# Nanobody variants against a bacterial caffeoyl-CoA O-methyltransferase

The target is a bacterial caffeoyl-CoA O-methyltransferase.

Target sequence: MSIFLVAARNILEIGTLGGYSTIWLARALPSGGRIVTLEASEKHAEIARSNIERANLNDRIEIRVGLALDSLKQIENEKYEPFYFIFIDADKQNNPAYFEWALKLSRPGTVIIGDNVVREGEVIDNTSNDPRVQGIRRFYELIAAEPRVSATALQTVGSKGYDGFVMAVVKE

Starting nanobody, numbered sequentially along the chain: QLQLVESGGGLVQAGGSMRLSCAASGSYNSVFMGWHRQAPGKQRELVAAIFLGKLYYDDSVKGRFTISRDNTKNTVYLQMNSLKVEDTAVYYCARLTLVEPARWYWGQGTQVTVSS

Structure prediction before any mutation:
């Protein structure tokens, strides 16, 4: 009788905040699925841990606290299996770097989603000088020019700039 | 495999209301549930979505359309009020699931025709 190991089915979230999207993603996972979520703020991570515990999802969610670019390097050094879904929802000025890391940590068929929403109350100006707007624009440019992905975008123009998301699917 | 079936379309007078339903067969939870529309000769456009529990609307339908879901029936709805002739289109529901690999599922579409 052979014992078969079930491969880990991991997804990556860059930007945990209070854990709301993290919980939604964790609830959508297939059996044996886990989420690794990256958060720079210990305060937000603690709120997220509390919310995750109340949702009974501790066994599906791993929070890594620290600068996201540092945590991504650590994940690479640990030789993590490629993620099949990657959600980018953090500091928008770093979206280009996060996309490059997402490609590095992906495999054929990986879905990469970027949240380009400027939430009500955030300071976003519609000029090209805002680093967050520049980060979103560069993110779109990188995705459009990247031959390894097929991309679509959903964007709703609001009074404060962008309200939508972009999706890229890694080709074979 | 997830299958999506739209219903509720048809003919309605301008100013009227209509509710579209999109029933899903299958057990997968979706991270994206949305309604797109395509008028003749035009590109398919997203009009309303639920993404990770948050609601999104195109500016052209904001305040008139409401997207909602009923998890017990595995069904997503689009309530369309104050309908205009320019809302005439084939309406498609779509879902993204996190099965490996992540997958998009589309319905076959339902016609909505708004008469003046």
């Amino acid at each position: 009788m052979s014992i078969f190991l079930v491969a880990a089915r991991n997804i990556l979230e860059i930007g945990t905040l209070g854990g709301y999207s993290t919980i939604w993603l964790a609830r959508a996972l297939p059996s044996g699925g886990r989420i690794v979520t990256l958060e720079a703020s210990e305060k937000h991570a603690e709120i997220a841990r509390s919310n995750i515990e109340r949702a009974n999802l501790n066994d599906r969610i791993e929070i890594r606290v620290g600068l996201a670019l540092d945590s991504l390097k650590q994940i690479e050094n640990e030789k993590y299996e490629p993620f099949y879904f990657i959600f980018i929802d953090a500091d928008k000025q770093n979206n280009p770097a996060y996309f490059e890391w997402a490609l590095k940590l992906s495999r054929p068929g990986t879905v990469i989603i970027g949240d380009n929403v400027v939430r009500e109350g955030e300071v976003i100006d519609n000029t090209s000088n805002d680093p967050r707007v520049q980060g979103i624009r560069r993110f779109y440019e990188l995705i459009a020019a990247e031959p390894r992905v097929s991309a679509t975008a959903l964007q709703t123009v609001g009074s404060k700039g962008y309200d939508g998301f972009v999706m890229a699917v890694v080709k074979e | 495999q997830l299958q999506l079936v739209e219903s509720g379309g048809g003919l309605v007078q301008a100013g009227g209301s209509m509710r579209l339903s999109c029933a899903a067969s299958g057990s997968y939870n979706s991270v994206f549930m949305g309604w797109h529309r395509q008028a003749p000769g035009k590109q398919r456009e997203l009009v309303a979505a639920i993404f990770l529990g948050k609601l999104y609307y195109d500016d052209s339908v904001k305040g008139r359309f409401t997207i909602s879901r009923d998890n017990t029936k595995n069904t997503v709805y689009l309530q369309m009020n104050s309908l205009k002739v320019e809302d005439t289109a084939v309406y498609y529901c779509a879902r993204l699931t996190l099965v490996e690999p992540a997958r998009w599922y589309w319905g076959q579409g339902t016609q909505v025709t708004v008469s003046s």

All structures and binding changes described here are computational predictions, not experimental observations.

## CDR2 and the flanking loops

The first variant changes binder phenylalanine 51 to tyrosine, valine 99 to leucine and proline 101 to leucine. Phe51 rests on target Phe87 and Ile113, while the other two only graze the target. The variant scores far below the starting design, which remains the current lead. No reliable binding mode is predicted. A hydroxyl among nonpolar side chains may be costly, but the three effects cannot be separated.

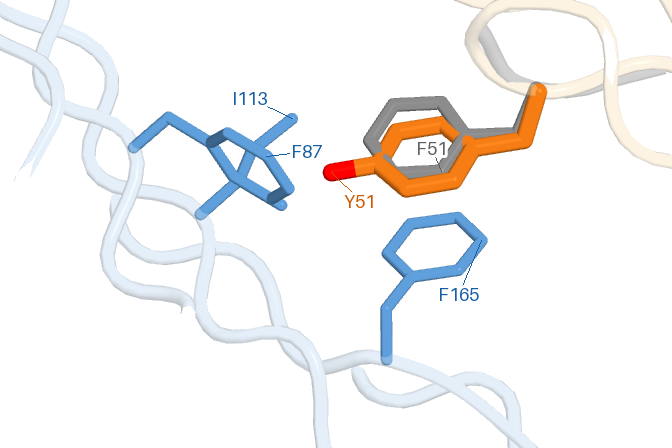
Phenylalanine 51 to tyrosine, laid onto the earlier pose near target Phe87, Ile113 and Phe165, with the old side chain gray, the new one orange and target residues blue. Each close-up shows one of several predicted models, with close polar atoms joined by dashes; the text goes by what most predictions agree on, which may be fewer bonds.

The next changes leucine 52 to phenylalanine, tyrosine 56 to valine and tyrosine 57 to phenylalanine. Leu52 nestles among target Ser21, Trp24, Leu25 and Phe87, whereas both tyrosines make marginal contact. This combination scores far below the current lead, and its placement is uncertain. The space around Leu52 may not accommodate a rigid ring, although losing either tyrosine could also matter.

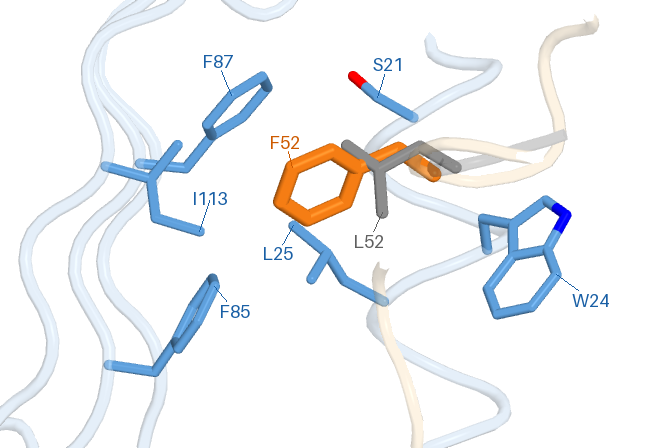
Leucine 52 to phenylalanine, with target Ser21, Trp24, Leu25 and Phe87.

Leucine 52 to phenylalanine is then combined with valine 31 to phenylalanine and valine 99 to phenylalanine. Val31 in CDR1 brushes target Leu25 and Ala28, and Val99 in CDR3 brushes target Tyr84. The result scores below the current lead, again without a dependable model of the complex. All three replacements add bulk, so crowding is plausible.

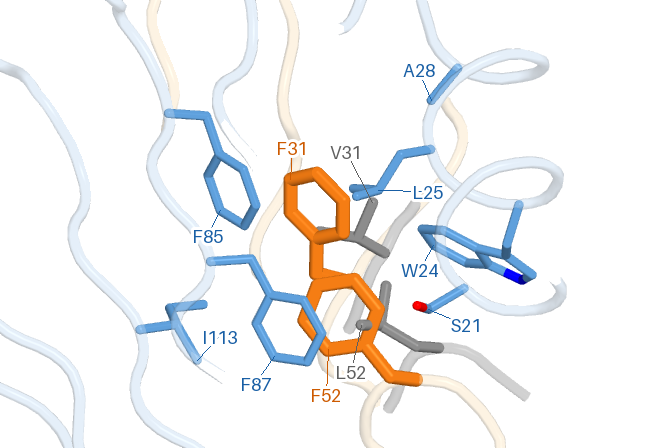
Leucine 52 and valine 31, each changed to phenylalanine, near target Trp24, Leu25, Ala28 and Phe87.

A single CDR1 replacement, phenylalanine 32 to arginine, alters a residue lying against target Phe165. It scores below the current lead. The nanobody cannot be placed with confidence, but a charged group is probably a poor substitute for a ring on this nonpolar patch.

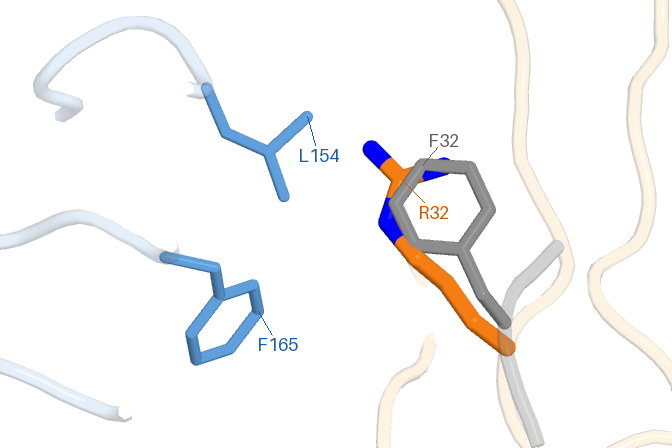
Phenylalanine 32 to arginine, beside target Leu154 and Phe165.

In CDR3, leucine 98 to lysine is paired with alanine 102 to glycine. Leu98 contacts target Ala28 and Phe85 and forms a backbone hydrogen bond to target Tyr84, while Ala102 sits on target Val111. The pair scores far below the current lead and yields no trustworthy bound structure. Lysine may bring charge into a hydrophobic site, and glycine may loosen the loop while giving up a methyl contact.

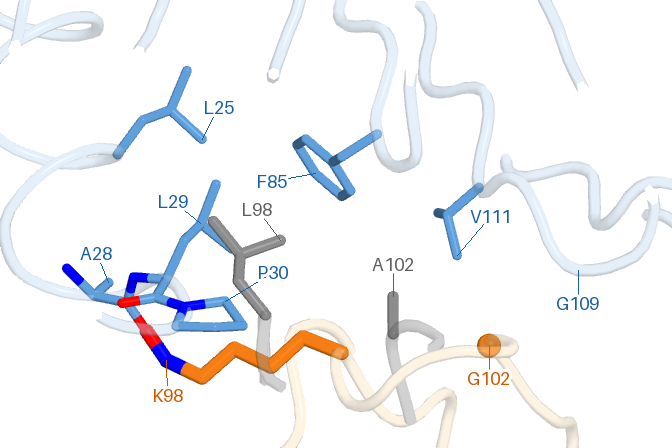
Leucine 98 to lysine and alanine 102 to glycine, with target Ala28, Phe85 and Val111.

Lysine 54 to phenylalanine replaces a CDR2 residue that only just reaches target Asp115. This variant scores below the current lead. The new ring meets a broad patch including target Val117, Val118, Tyr140 and Phe165, but the nanobody shifts. Binder Phe32 leaves target Phe165, binder Arg69 leaves target Trp24, and binder Leu98 loses its hydrogen bond. The local gain apparently fails to repay these losses.

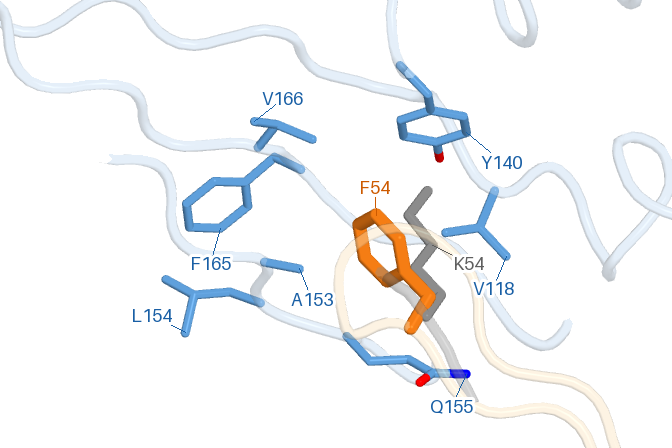
Lysine 54 to phenylalanine, with the old binder laid onto the new pose near target Val118, Tyr140 and Phe165.

## The surface around target Phe85 and Phe87

Leucine 98 to phenylalanine enlarges the CDR3 side chain that rests on target Ala28 and Phe85. The variant scores about level with the current lead and is not carried forward. The ring keeps both partners and reaches target Ile11, Leu25 and Leu29, and neighbouring binder residues gain packing too. However, the hydrogen bond to target Tyr84 and the contact of binder Arg69 with target Trp24 disappear, so gains and losses may cancel.

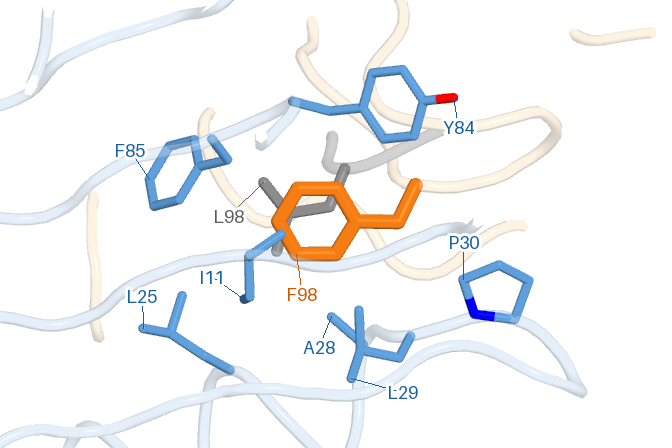
Leucine 98 to phenylalanine, among target Ile11, Leu25, Ala28, Leu29 and Phe85.

Phenylalanine 51 to leucine reduces the CDR2 side chain facing target Phe87 and Ile113. Scoring above the starting design, this variant becomes the current lead. Leu51 retains target Ile113 and exchanges Phe87 for Phe165. Elsewhere, binder Val31 meets target Phe85, binder Leu96 meets target Val111, and binder Asp59 hydrogen-bonds to target Thr156. A smaller hydrophobic residue seems to let the surrounding loops settle more closely.

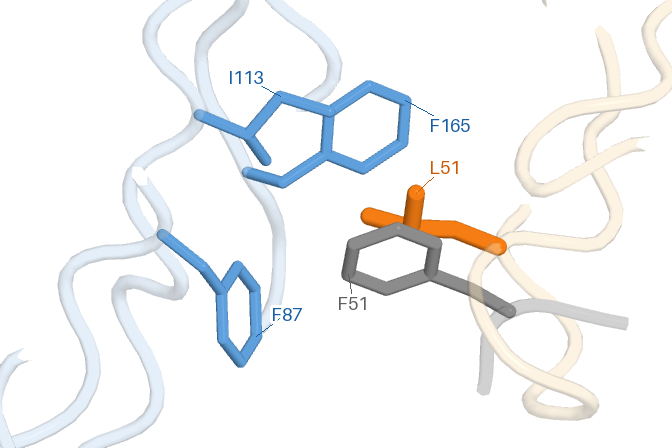
Phenylalanine 51 to leucine, with target Phe87, Ile113 and Phe165.

## Loop contacts with target Trp24, Tyr84 and the strands

The next variant changes serine 30 to proline, tyrosine 57 to tryptophan and threonine 97 to valine. Ser30 skims target Trp24, Tyr57 makes a backbone hydrogen bond to target Thr156, and Thr97 has no consistent target partner. Together the replacements score above the current lead, and all are kept. Pro30 gains a backbone hydrogen bond to target Trp24, Trp57 preserves the existing bond, and Val97 remains without a partner. The recently gained contacts of binder Asp59 and Leu96 lapse. Proline may hold CDR1 in a favorable shape, though its contribution is not isolated here.

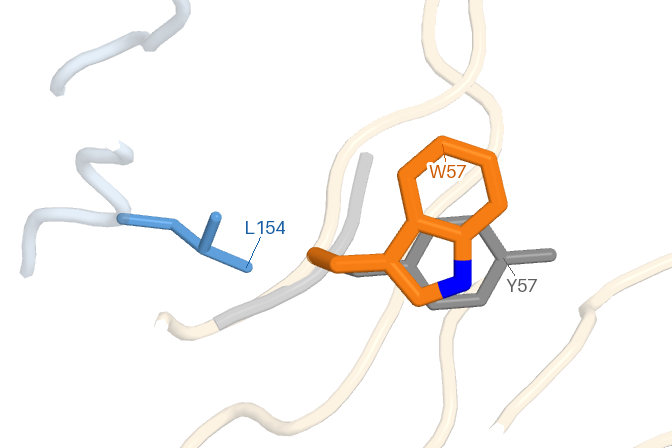
Tyrosine 57 to tryptophan, near target Leu154.

Proline 30 to isoleucine is tried with glutamate 100 to glutamine. Pro30 supplies the bond to target Trp24, while Glu100 lies against target Arg9 and Tyr84 and forms a salt bridge with target Arg107. The variant scores far below the current lead. Ile30 only grazes the target helix, Gln100 keeps just target Tyr84, and binder Leu98 loses its backbone hydrogen bond. Losing polar contacts in two loops at once may explain the size of the drop.

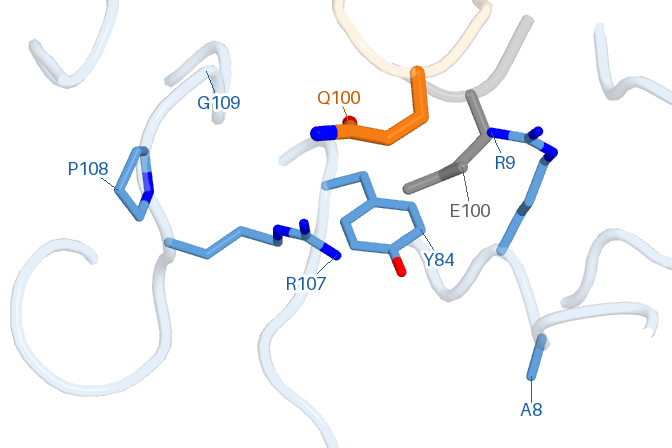
Glutamate 100 to glutamine, with target Arg9, Tyr84 and Arg107.

Within CDR3, proline 101 to glycine accompanies tryptophan 104 to tyrosine. Pro101 lightly touches target Tyr84, and Trp104 leans on target Met167. This pair scores above the current lead and takes its place. Both new residues keep the same contacts, while binder Val31 gains packing against target Leu25 and binder Leu98 against target Tyr84. Binder Glu100 loses both its packing on target Tyr84 and its salt bridge, suggesting that the bridge is dispensable. A more flexible loop or a smaller ring may help the hydrophobic residues seat.

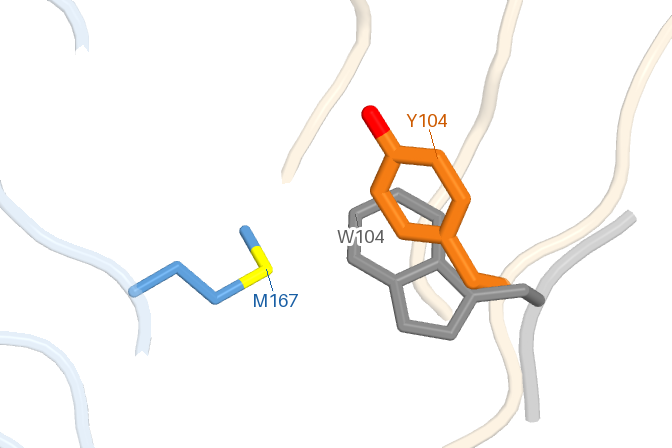
Tryptophan 104 to tyrosine, against target Met167.

Valine 31 to threonine and leucine 98 to isoleucine alter two residues that share target Phe85. Val31 also contacts target Leu25, and Leu98 contacts target Ala28 and Tyr84. The combination scores far below the current lead. Thr31 makes only glancing contacts, Ile98 rests on target Ile11 and Phe85, and the backbone hydrogen bonds from binder positions 30 and 98 are both lost. Size hardly changes, so added polarity at 31, branching nearer the backbone at 98, or both are likely responsible.

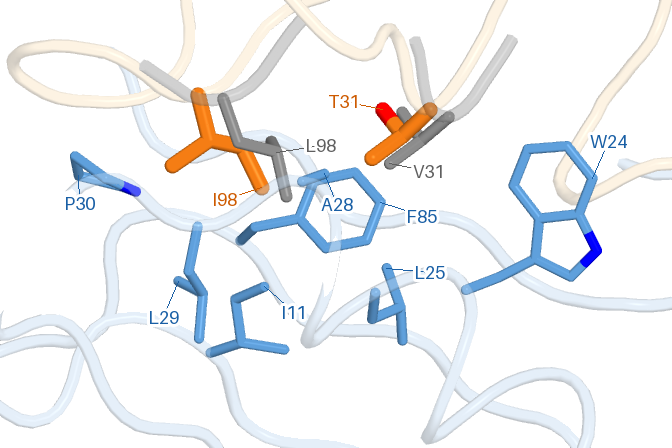
Leucine 98 to isoleucine and valine 31 to threonine, with target Ile11, Leu25, Ala28 and Phe85.

Another variant changes proline 30 to serine and alanine 102 to proline, at positions that engage target Trp24 and Val111, respectively. It scores below the current lead. Ser30 has no lasting contact, and although Pro102 touches both target Tyr84 and Val111, binder Val31 loses target Leu25. Either replacement could unsettle CDR1.

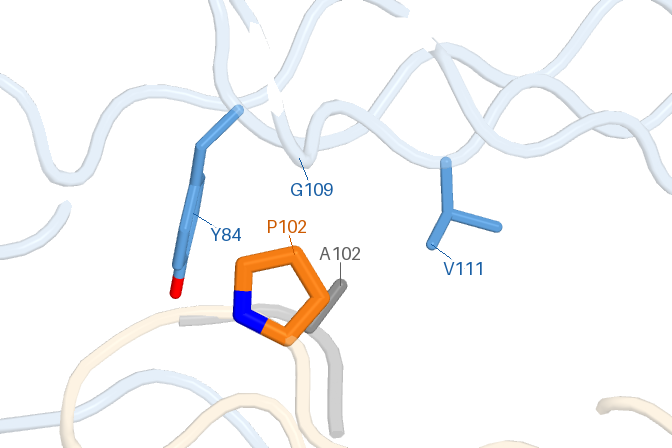
Alanine 102 to proline, near target Tyr84, Gly109 and Val111.

On its own, alanine 102 to proline replaces the methyl group on target Val111 with a ring. This also scores below the current lead. Pro102 again adds target Tyr84, binder Val31 again loses target Leu25, and binder Lys54 now approaches the similarly charged target Arg119. This proline is therefore unfavorable by itself, perhaps because a stiffer CDR3 alters how the other loops sit.

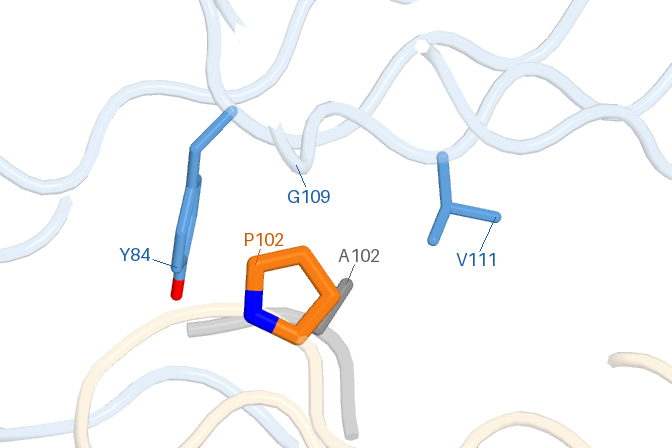
Alanine 102 to proline as a single replacement, with target Tyr84, Gly109 and Val111.

Proline 30 to valine changes only the CDR1 residue whose backbone bonds to target Trp24. The variant scores below the current lead. Val30 merely brushes target Trp24, and binder Lys54 nears target Arg119, although binder Leu96 gains target Phe85. Serine, isoleucine and valine all lack the hydrogen bond, which suggests that proline acts through backbone shape more than hydrophobicity.

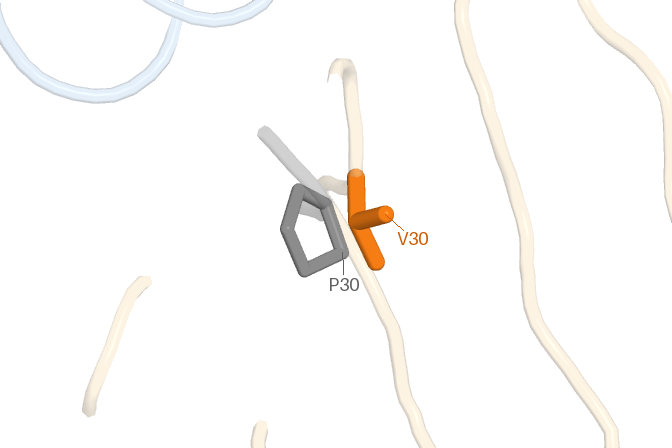
Proline 30 to valine, with no target residue close enough to be drawn.

## The complete interface

The best design overall carries serine 30 to proline, phenylalanine 51 to leucine, tyrosine 57 to tryptophan, threonine 97 to valine, proline 101 to glycine and tryptophan 104 to tyrosine. It scores far above the starting design, and its interface is predicted with confidence.

Final sequence: QLQLVESGGGLVQAGGSMRLSCAASGSYNPVFMGWHRQAPGKQRELVAAILLGKLYWDDSVKGRFTISRDNTKNTVYLQMNSLKVEDTAVYYCARLVLVEGARYYWGQGTQVTVSS

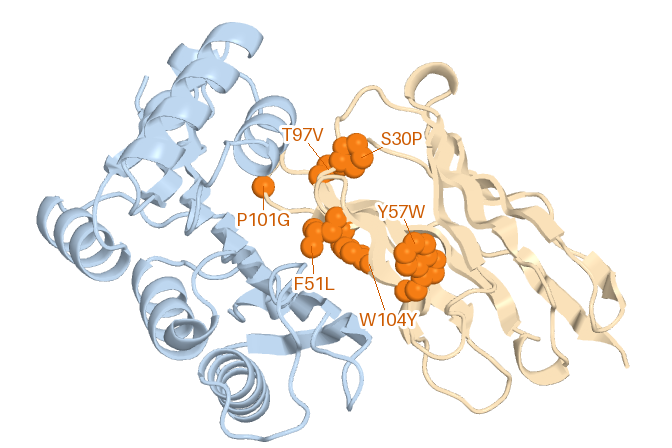
The whole final complex, with the target pale blue, the binder pale orange and side chains that differ from the start as orange spheres.

## What the target wants from a binder

The predictions favor well-fitted hydrophobic side chains across the target helix bearing Trp24, Leu25 and Ala28 and the strands bearing Phe85, Phe87, Ile113 and Phe165. Binder Val31, Phe32, Leu51, Leu52 and Leu98 carry this interface, supported by Leu46, Ala49, Tyr56 and Arg69. Single replacements favor leucine over phenylalanine at 51 and phenylalanine over arginine at 32, while 98 accepts leucine or phenylalanine.

Around this core, the predictions favor proline at binder position 30, with its backbone bond to target Trp24, and alanine at 102. Gly101 and Tyr104 are favored as a pair, whereas Trp57 and Val97 are supported only in combination with Pro30.

They disfavor proline at binder position 102 and phenylalanine at 54, both of which add local contacts while others are lost. Less certainly, because the evidence comes from combined replacements, they also argue against polar or charged groups at 31, 51 and 98, isoleucine at 98, and aromatic bulk at 31 and 52.